# Designing a minibinder against a YwqJ-like deaminase

The target is a YwqJ-like deaminase from unclassified Oscillospiraceae.

Target sequence: MSKGFSGLFRNTSGHKLNTNTLRDKAIHAVHNLISSTPGGKQRAMAVGAYDIQTGAIVTSFAKAIPKNVHPELLKRAERIGGVGSLGITDKNTVGICAEFHVINSLLYKGSKLENIRLTPSIQPRTGNPRLYCNNCKAMFYDIMSLGVFYNENY

Starting minibinder: MSLSEKVKIFKKAIKKGDEEAAEDAMSDIIDKVMFNGFDNERDRKTYKAAIQMYLDFLKENDDDDDQ

Modelled complex:
Amino acid sequence: MSKGFSGLFRNTSGHKLNTNTLRDKAIHAVHNLISSTPGGKQRAMAVGAYDIQTGAIVTSFAKAIPKNVHPELLKRAERIGGVGSLGITDKNTVGICAEFHVINSLLYKGSKLENIRLTPSIQPRTGNPRLYCNNCKAMFYDIMSLGVFYNENY
Amino acid sequence: MSLSEKVKIFKKAIKKGDEEAAEDAMSDIIDKVMFNGFDNERDRKTYKAAIQMYLDFLKENDDDDDQ
Repeated sequence: MSKGFSGLFRNTSGHKLNTNTLRDKAIHAVHNLISSTPGGKQRAMAVGAYDIQTGAIVTSFAKAIPKNVHPELLKRAERIGGVGSLGITDKNTVGICAEFHVINSLLYKGSKLENIRLTPSIQPRTGNPRLYCNNCKAMFYDIMSLGVFYNENY
Repeated sequence: MSLSEKVKIFKKAIKKGDEEAAEDAMSDIIDKVMFNGFDNERDRKTYKAAIQMYLDFLKENDDDDDQ
């Protein structure tokens, strides 16, 4: 993360972001991830996540299972076979989806699951939106009914 | 590149203990599977074995907080 001209440990406090502005910023960050990544390094899927309490934004491609998986995600992954299993799918793996990576990142930044929202999932090669990973839907079905971080209306 | 060729690259990275290369190679395998699925059951078993090999690799290289 680049710190601005204003200092190494100072952040410009306080864009007073409402949820829609924060969502748009997170979507822009996903497109920036894609456009700034050489084509040979782009992965199958990209997504962003944002914390509606803190304003934190993270992005990721789908990629290899994180070296460090937050205990909350480990616990949820066990519901469907554990990290590294196929979960409820026949060709995907619990732990590789872009959604898993960005949620993991925010959890390590101190976010609560109920405050996490996802951007649309994007296929970088086409720019087209894609459905969220079924394993991630399965891991978080209980908080999806609260409308907290799952949204496939895009 | 075929799944078997990607797995060969991955195994070489594991053998060298090269964490960055192993992560990149595993991610290449994942991309192939996500785009193309599995051609047959042997490829599915090969993929599952690669995933397990990567998990074992992470445990061995993340054993820095011993009791």

Every structure and binding outcome here is a computed prediction, not a measurement.

## 1. K48M+I51V

Which binds more strongly, K48M+I51V or its parent, the starting design? The variant is predicted to be stronger, and becomes the new parent.

On binder helix 3, Lys48 has no stable partner, whereas Met48 lies against the target's Ser85, Leu86 and Thr93. Val51 keeps isoleucine's contacts with target Gly84 and Thr93. Added nonpolar packing is a plausible cause, but the two mutations' effects cannot be separated.

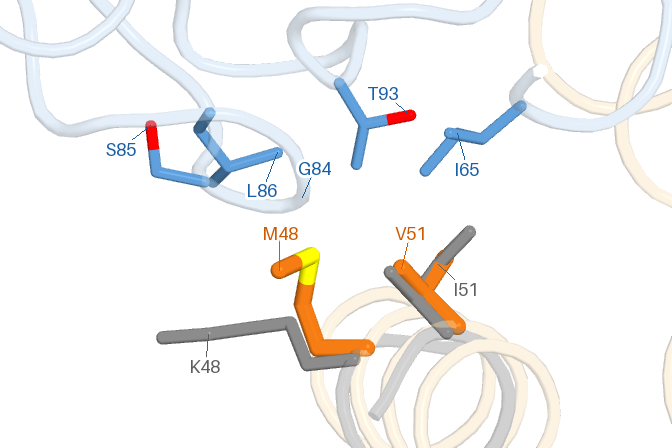
K48M+I51V, with old side chains gray, new ones orange, and target Ile65, Gly84, Ser85, Leu86 and Thr93 blue. These views use one predicted model apiece and draw its polar contacts as dashes; the description keeps to bonds found in a majority of the models.

## 2. Y47N+Y54V

Would Y47N+Y54V be a step backward? Yes, predicted binding worsens greatly.

In the parent's helix 3, Tyr47 packs against and hydrogen-bonds to target Thr93, while Tyr54 covers target Ala64. The variant cannot be placed reliably on the target. Its shorter side chains probably fall short of these partners, though either loss could dominate.

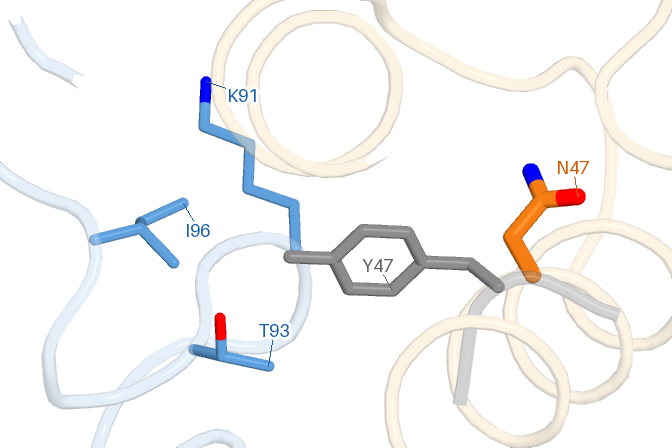
Y47N laid onto the parent's pose, near target Lys91, Thr93 and Ile96.

## 3. M26K

Is the effect of M26K on affinity positive, negative or null? Strongly negative, by prediction.

Met26, on binder helix 2, rests on target Ala64, and with lysine no convincing complex emerges. The likely trouble is a charge placed against a methyl group that cannot compensate for it.

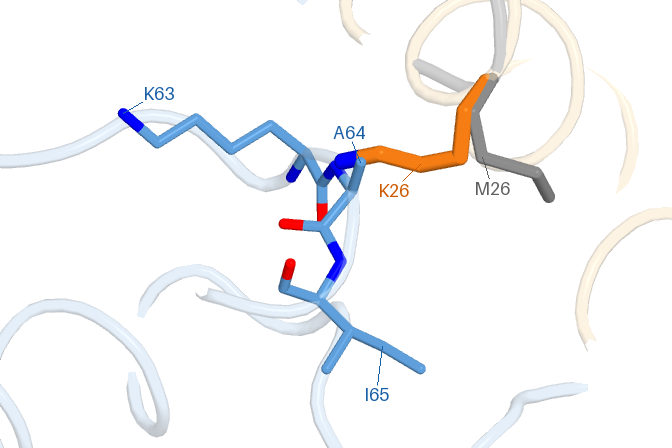
M26K overlaid on the parent's pose, beside target Lys63, Ala64 and Ile65.

## 4. I30F+D31M

Would you call I30F+D31M a gain or a loss? A large predicted loss.

On binder helix 2, Ile30 packs against target Ala64 and Ile96, while Asp31 forms a salt bridge with target Arg43 and a hydrogen bond to the backbone of target Ala44. Phenylalanine adds bulk, and methionine gives up the charge. Either could explain why this design has no dependable binding arrangement.

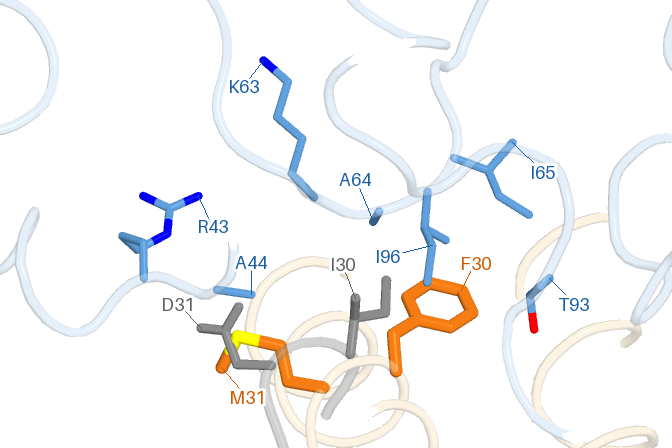
I30F+D31M among target Arg43, Ala44, Ala64 and Ile96.

## 5. M34L+D62E

How does M34L+D62E rank against the parent? They look equivalent in predicted binding, so the parent stays.

On binder helix 2, Leu34 keeps methionine's contacts with target Ala44 and Ile96, trades target Ala62 for Asn92, and makes a backbone hydrogen bond to target Lys91. On helix 3, Asp62 grazes target Lys67 and Asn68, while Glu62 holds nothing steadily. Elsewhere, binder Asp24 loses salt bridges to target Lys41 and Arg43. The gains and losses may cancel.

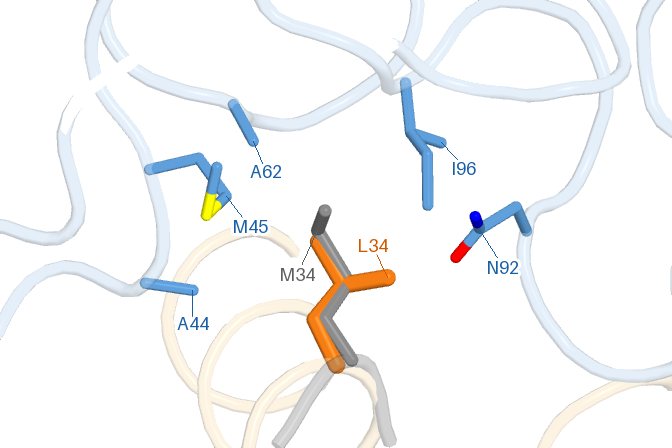
M34L with target Ala44, Met45, Ala62, Asn92 and Ile96.

## 6. I30F

Would I30F alone set the binder back? Yes, computed binding falls sharply.

Where binder Ile30 fits against target Ala64 and Ile96, phenylalanine leaves the complex uncertain even with binder Asp31 intact. The rigid ring is probably too large for the space. It could account for design 4 by itself, which leaves the effect of D31M unknown.

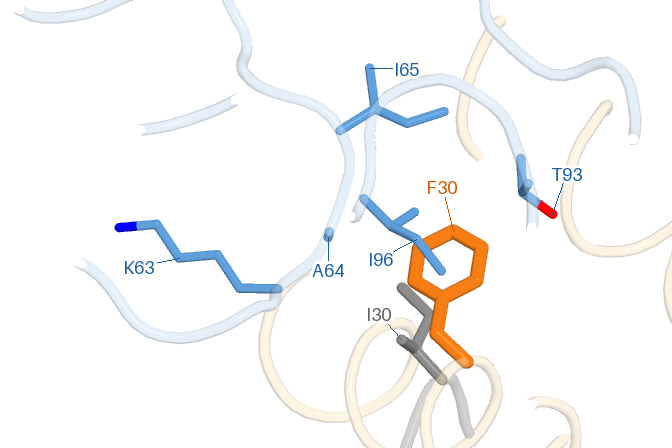
I30F surrounded by target Lys63, Ala64, Ile65, Thr93 and Ile96.

## 7. S27Y

Does S27Y raise affinity, lower it or leave it alone? It lowers predicted affinity a great deal.

Ser27, on binder helix 2, sits against target Arg43 and Lys63 and hydrogen-bonds to the backbone of target Ala64. The variant finds no reliable seat. Tyrosine also has a hydroxyl, but carries it on a ring that probably prevents such a close approach.

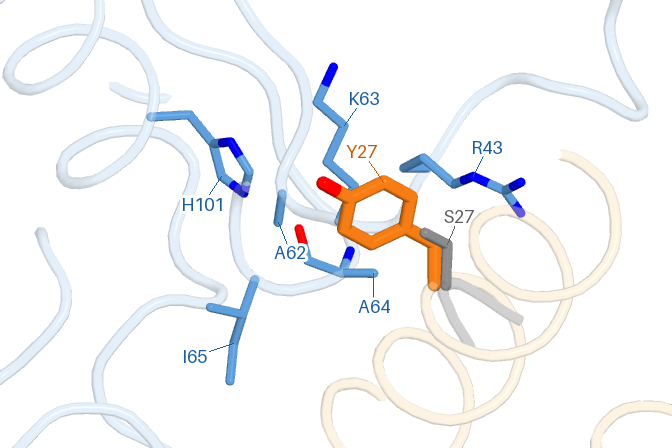
S27Y laid onto the parent's pose, near target Arg43, Lys63 and Ala64.

## 8. Y47F

In your view, is Y47F a gain or a loss? A heavy loss, as modelled.

Binder Tyr47 both packs against and hydrogen-bonds to target Thr93. Phenylalanine removes only the hydroxyl, yet the binder can no longer be positioned with confidence. That hydrogen bond seems to be an anchor, and its loss may also contribute in design 2.

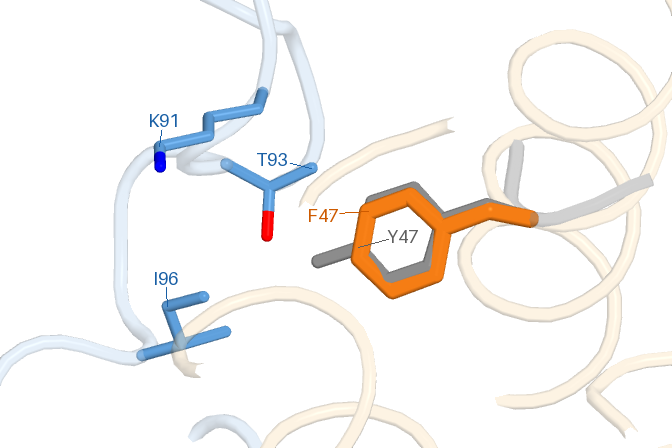
Y47F beside target Lys91, Thr93 and Ile96.

## 9. D31T+D39K

Which holds the target more tightly, D31T+D39K or the parent? The parent, by a wide predicted margin.

Binder Thr31 only brushes target Gln42 and Ala44, giving up aspartate's salt bridge to target Arg43 and its bond to the Ala44 backbone. Binder Asp24 loses its salt bridges too. Position 39, in a binder loop, has no lasting contact either way, so D31T is the likelier cause, though it is not tested alone.

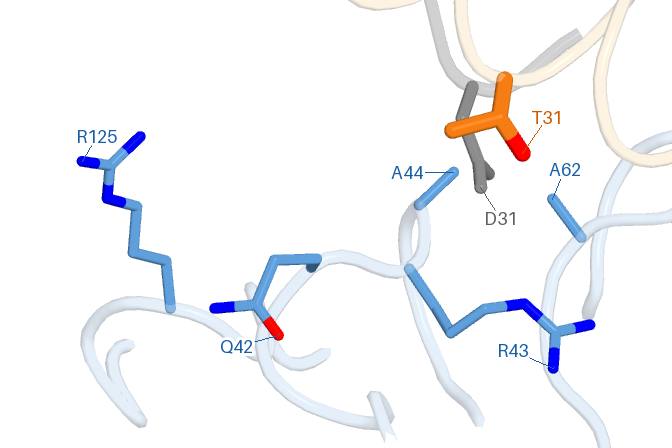
D31T with target Gln42, Arg43, Ala44, Ala62 and Arg125.

## 10. D62N

Would D62N be a step backward? No, it is a predicted step forward, and becomes the parent.

Binder Asp62 only skims target Lys67 and Asn68, whereas Asn62 lies against Lys67 and hydrogen-bonds to its backbone. An acid near a lysine sounds attractive, but an amide can donate a hydrogen bond where a carboxylate cannot, which may be what suits this loop.

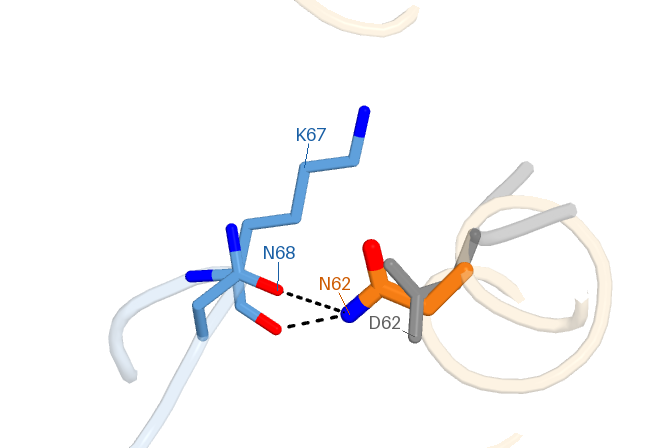
D62N next to target Lys67 and Asn68.

## 11. E20K+N62D

Is the effect of E20K+N62D positive, negative or null? Negative for computed affinity.

Restoring binder Asp62 forfeits the packing and backbone bond with target Lys67, and binder Asp24 loses its salt bridges. Position 20 on helix 2 has no stable partner as glutamate or lysine. Undoing design 10 probably explains the decline, though E20K may contribute.

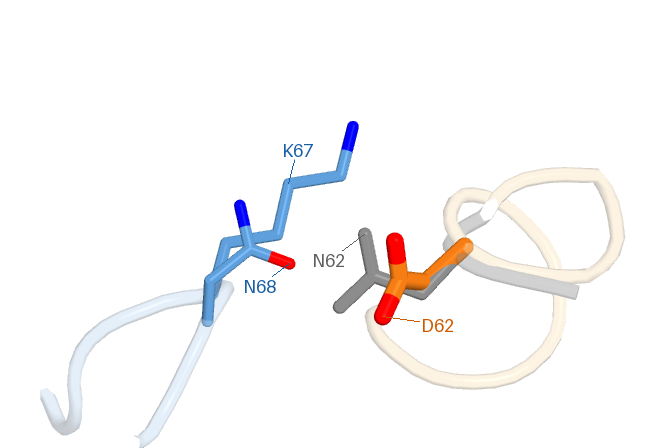
N62D next to target Lys67 and Asn68.

## 12. D28L

Would you expect a gain or a loss from D28L? The prediction is a severe loss.

Asp28, on binder helix 2, forms a salt bridge with target Arg43. Leucine has a similar shape but no charge, and yields no trustworthy complex. The neighbouring binder acids, Asp24 and Asp31, apparently cannot make up for it.

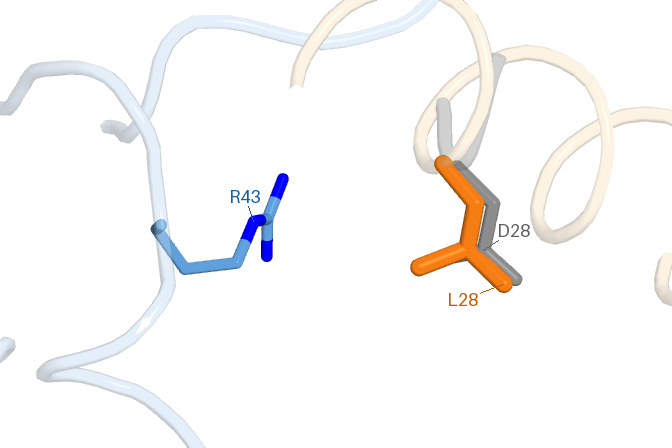
D28L facing target Arg43.

## 13. F35N+L55V

Which is the stronger binder, F35N+L55V or the parent? The parent is predicted to be far stronger.

Phe35 on binder helix 2 leans on target Arg125, and Leu55 on helix 3 meets target Ile65. Both smaller replacements scarcely reach those partners, and binder Asp31 loses its salt bridge to target Arg43. Thinner packing probably hurts, but we cannot divide the blame.

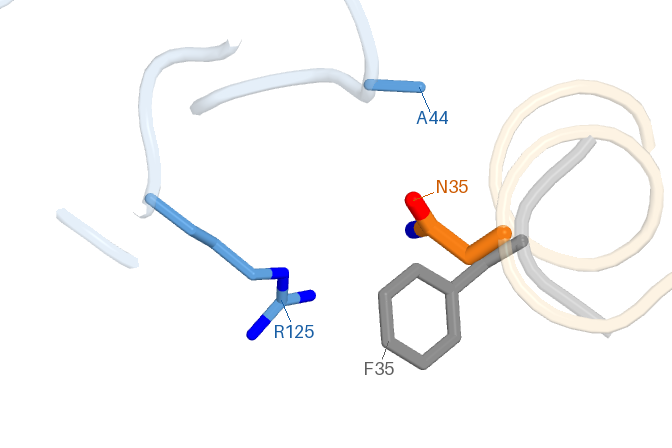
F35N near target Ala44 and Arg125.

## 14. V51M

Would V51M lose ground? No, in predicted binding it is more like standing still, so valine stays.

In this parent, Val51 touches target Gly84, and methionine also reaches target Ile65 and Thr93. The extra contacts bring no evident benefit, perhaps because holding a flexible side chain still has a cost.

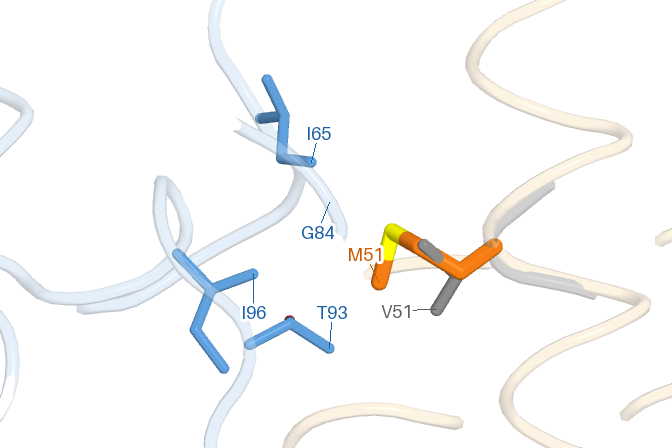
V51M among target Ile65, Gly84, Thr93 and Ile96.

## 15. L55M

Is the effect of L55M on affinity positive, negative or null? Null, as computed, and leucine is kept.

Binder Met55 retains leucine's contact with target Ile65 and adds target Val83 and Gly84. Reaching Ile65 with a nonpolar side chain may be enough here, something valine hardly manages in design 13.

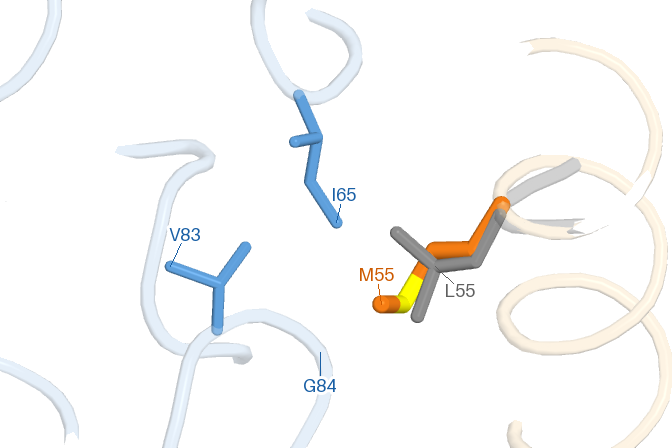
L55M with target Ile65, Val83 and Gly84.

## 16. L58A

Do you read L58A as a gain or a loss? It is a large loss in predicted binding.

Leu58, on binder helix 3, lies against target Lys67. Alanine hardly reaches it, and binder Asn62 stops packing there as well. Lysine has a long hydrocarbon stem beneath its charge, and covering that stem is probably leucine's contribution.

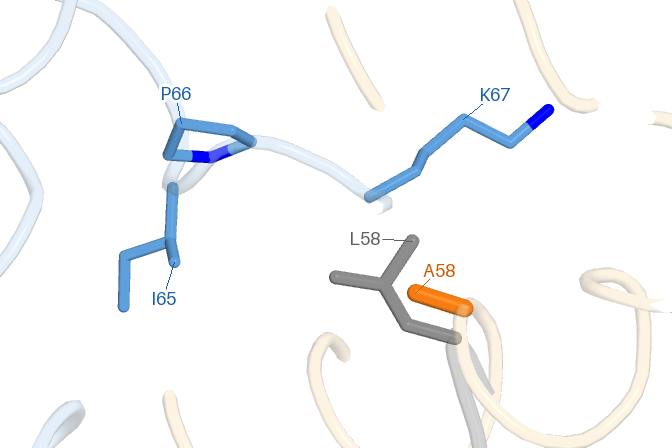
L58A beside target Ile65, Pro66 and Lys67.

## 17. N61Q

Which binds more strongly, N61Q or the parent? The variant has the better predicted binding and is carried forward.

Glutamine lengthens this helix 3 side chain by one methylene, yet both residues make only glancing contact with target Lys67. The contacts do not explain the improvement.

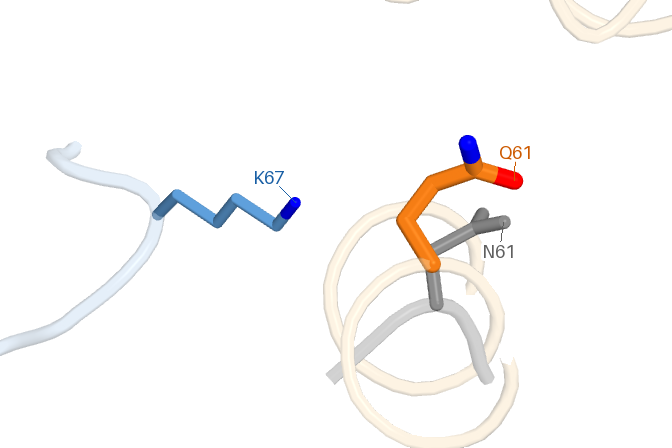
N61Q near target Lys67.

## 18. I30V+N62R

Would I30V+N62R be a step backward? No, modelled binding improves, and both mutations are kept.

Binder Val30 stays against target Ile96 but releases target Ala64. Binder Arg62 preserves the packing and backbone hydrogen bond with target Lys67, while dropping asparagine's bond to target Asn68. Meanwhile binder Tyr47 and Met48 gain packing against target Thr93 relative to this parent. Helix 3 may settle closer, but neither mutation can be credited alone.

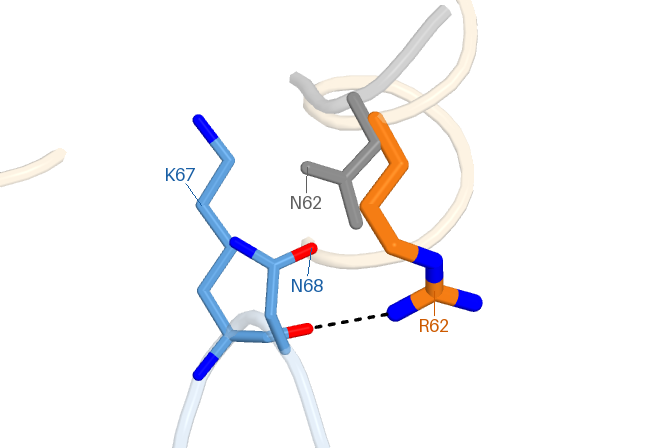
N62R next to target Lys67 and Asn68.

## What does this target want from a binder?

The best design is design 18, which carries I30V+K48M+I51V+N61Q+D62R relative to the start. It has a confidently modelled interface and far better predicted binding than the starting design.

Its sequence: MSLSEKVKIFKKAIKKGDEEAAEDAMSDIVDKVMFNGFDNERDRKTYMAAVQMYLDFLKEQRDDDDQ

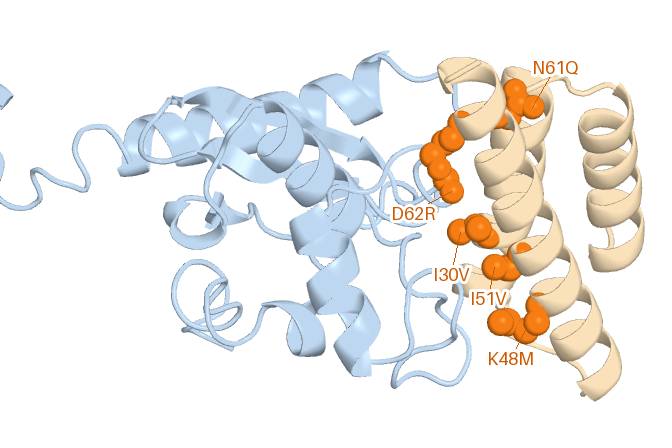
The whole final complex, with the target pale blue, the binder pale orange, and side chains that differ from the start as orange spheres.

On binder helix 2, the predictions favor acids around target Arg43, most clearly Asp28 and probably Asp31. They also favor a close fit around target Ala64 and Ile96: a small hydrogen-bonding Ser27, a nonpolar Met26, valine or isoleucine at 30, and methionine or apparently leucine at 34. Binder Phe35 seems worth keeping against target Arg125.

On helix 3, they favor Tyr47 with its hydroxyl on target Thr93, and nonpolar packing from binder positions 48, 51, 54 and 55, although much of that evidence comes from paired mutations. Target Lys67 is best served by binder Leu58 and by a hydrogen-bond donor at 62, asparagine or arginine, that engages its backbone.

The predictions argue against aromatic bulk at binder positions 27 and 30, lysine at 26, removing the acids at 28 and probably 31, and trimming Tyr47 or Leu58. Methionine at 51 or 55 adds contacts without improving predicted binding, so the fit and chemistry of a contact appear to matter more than simply touching more of the target.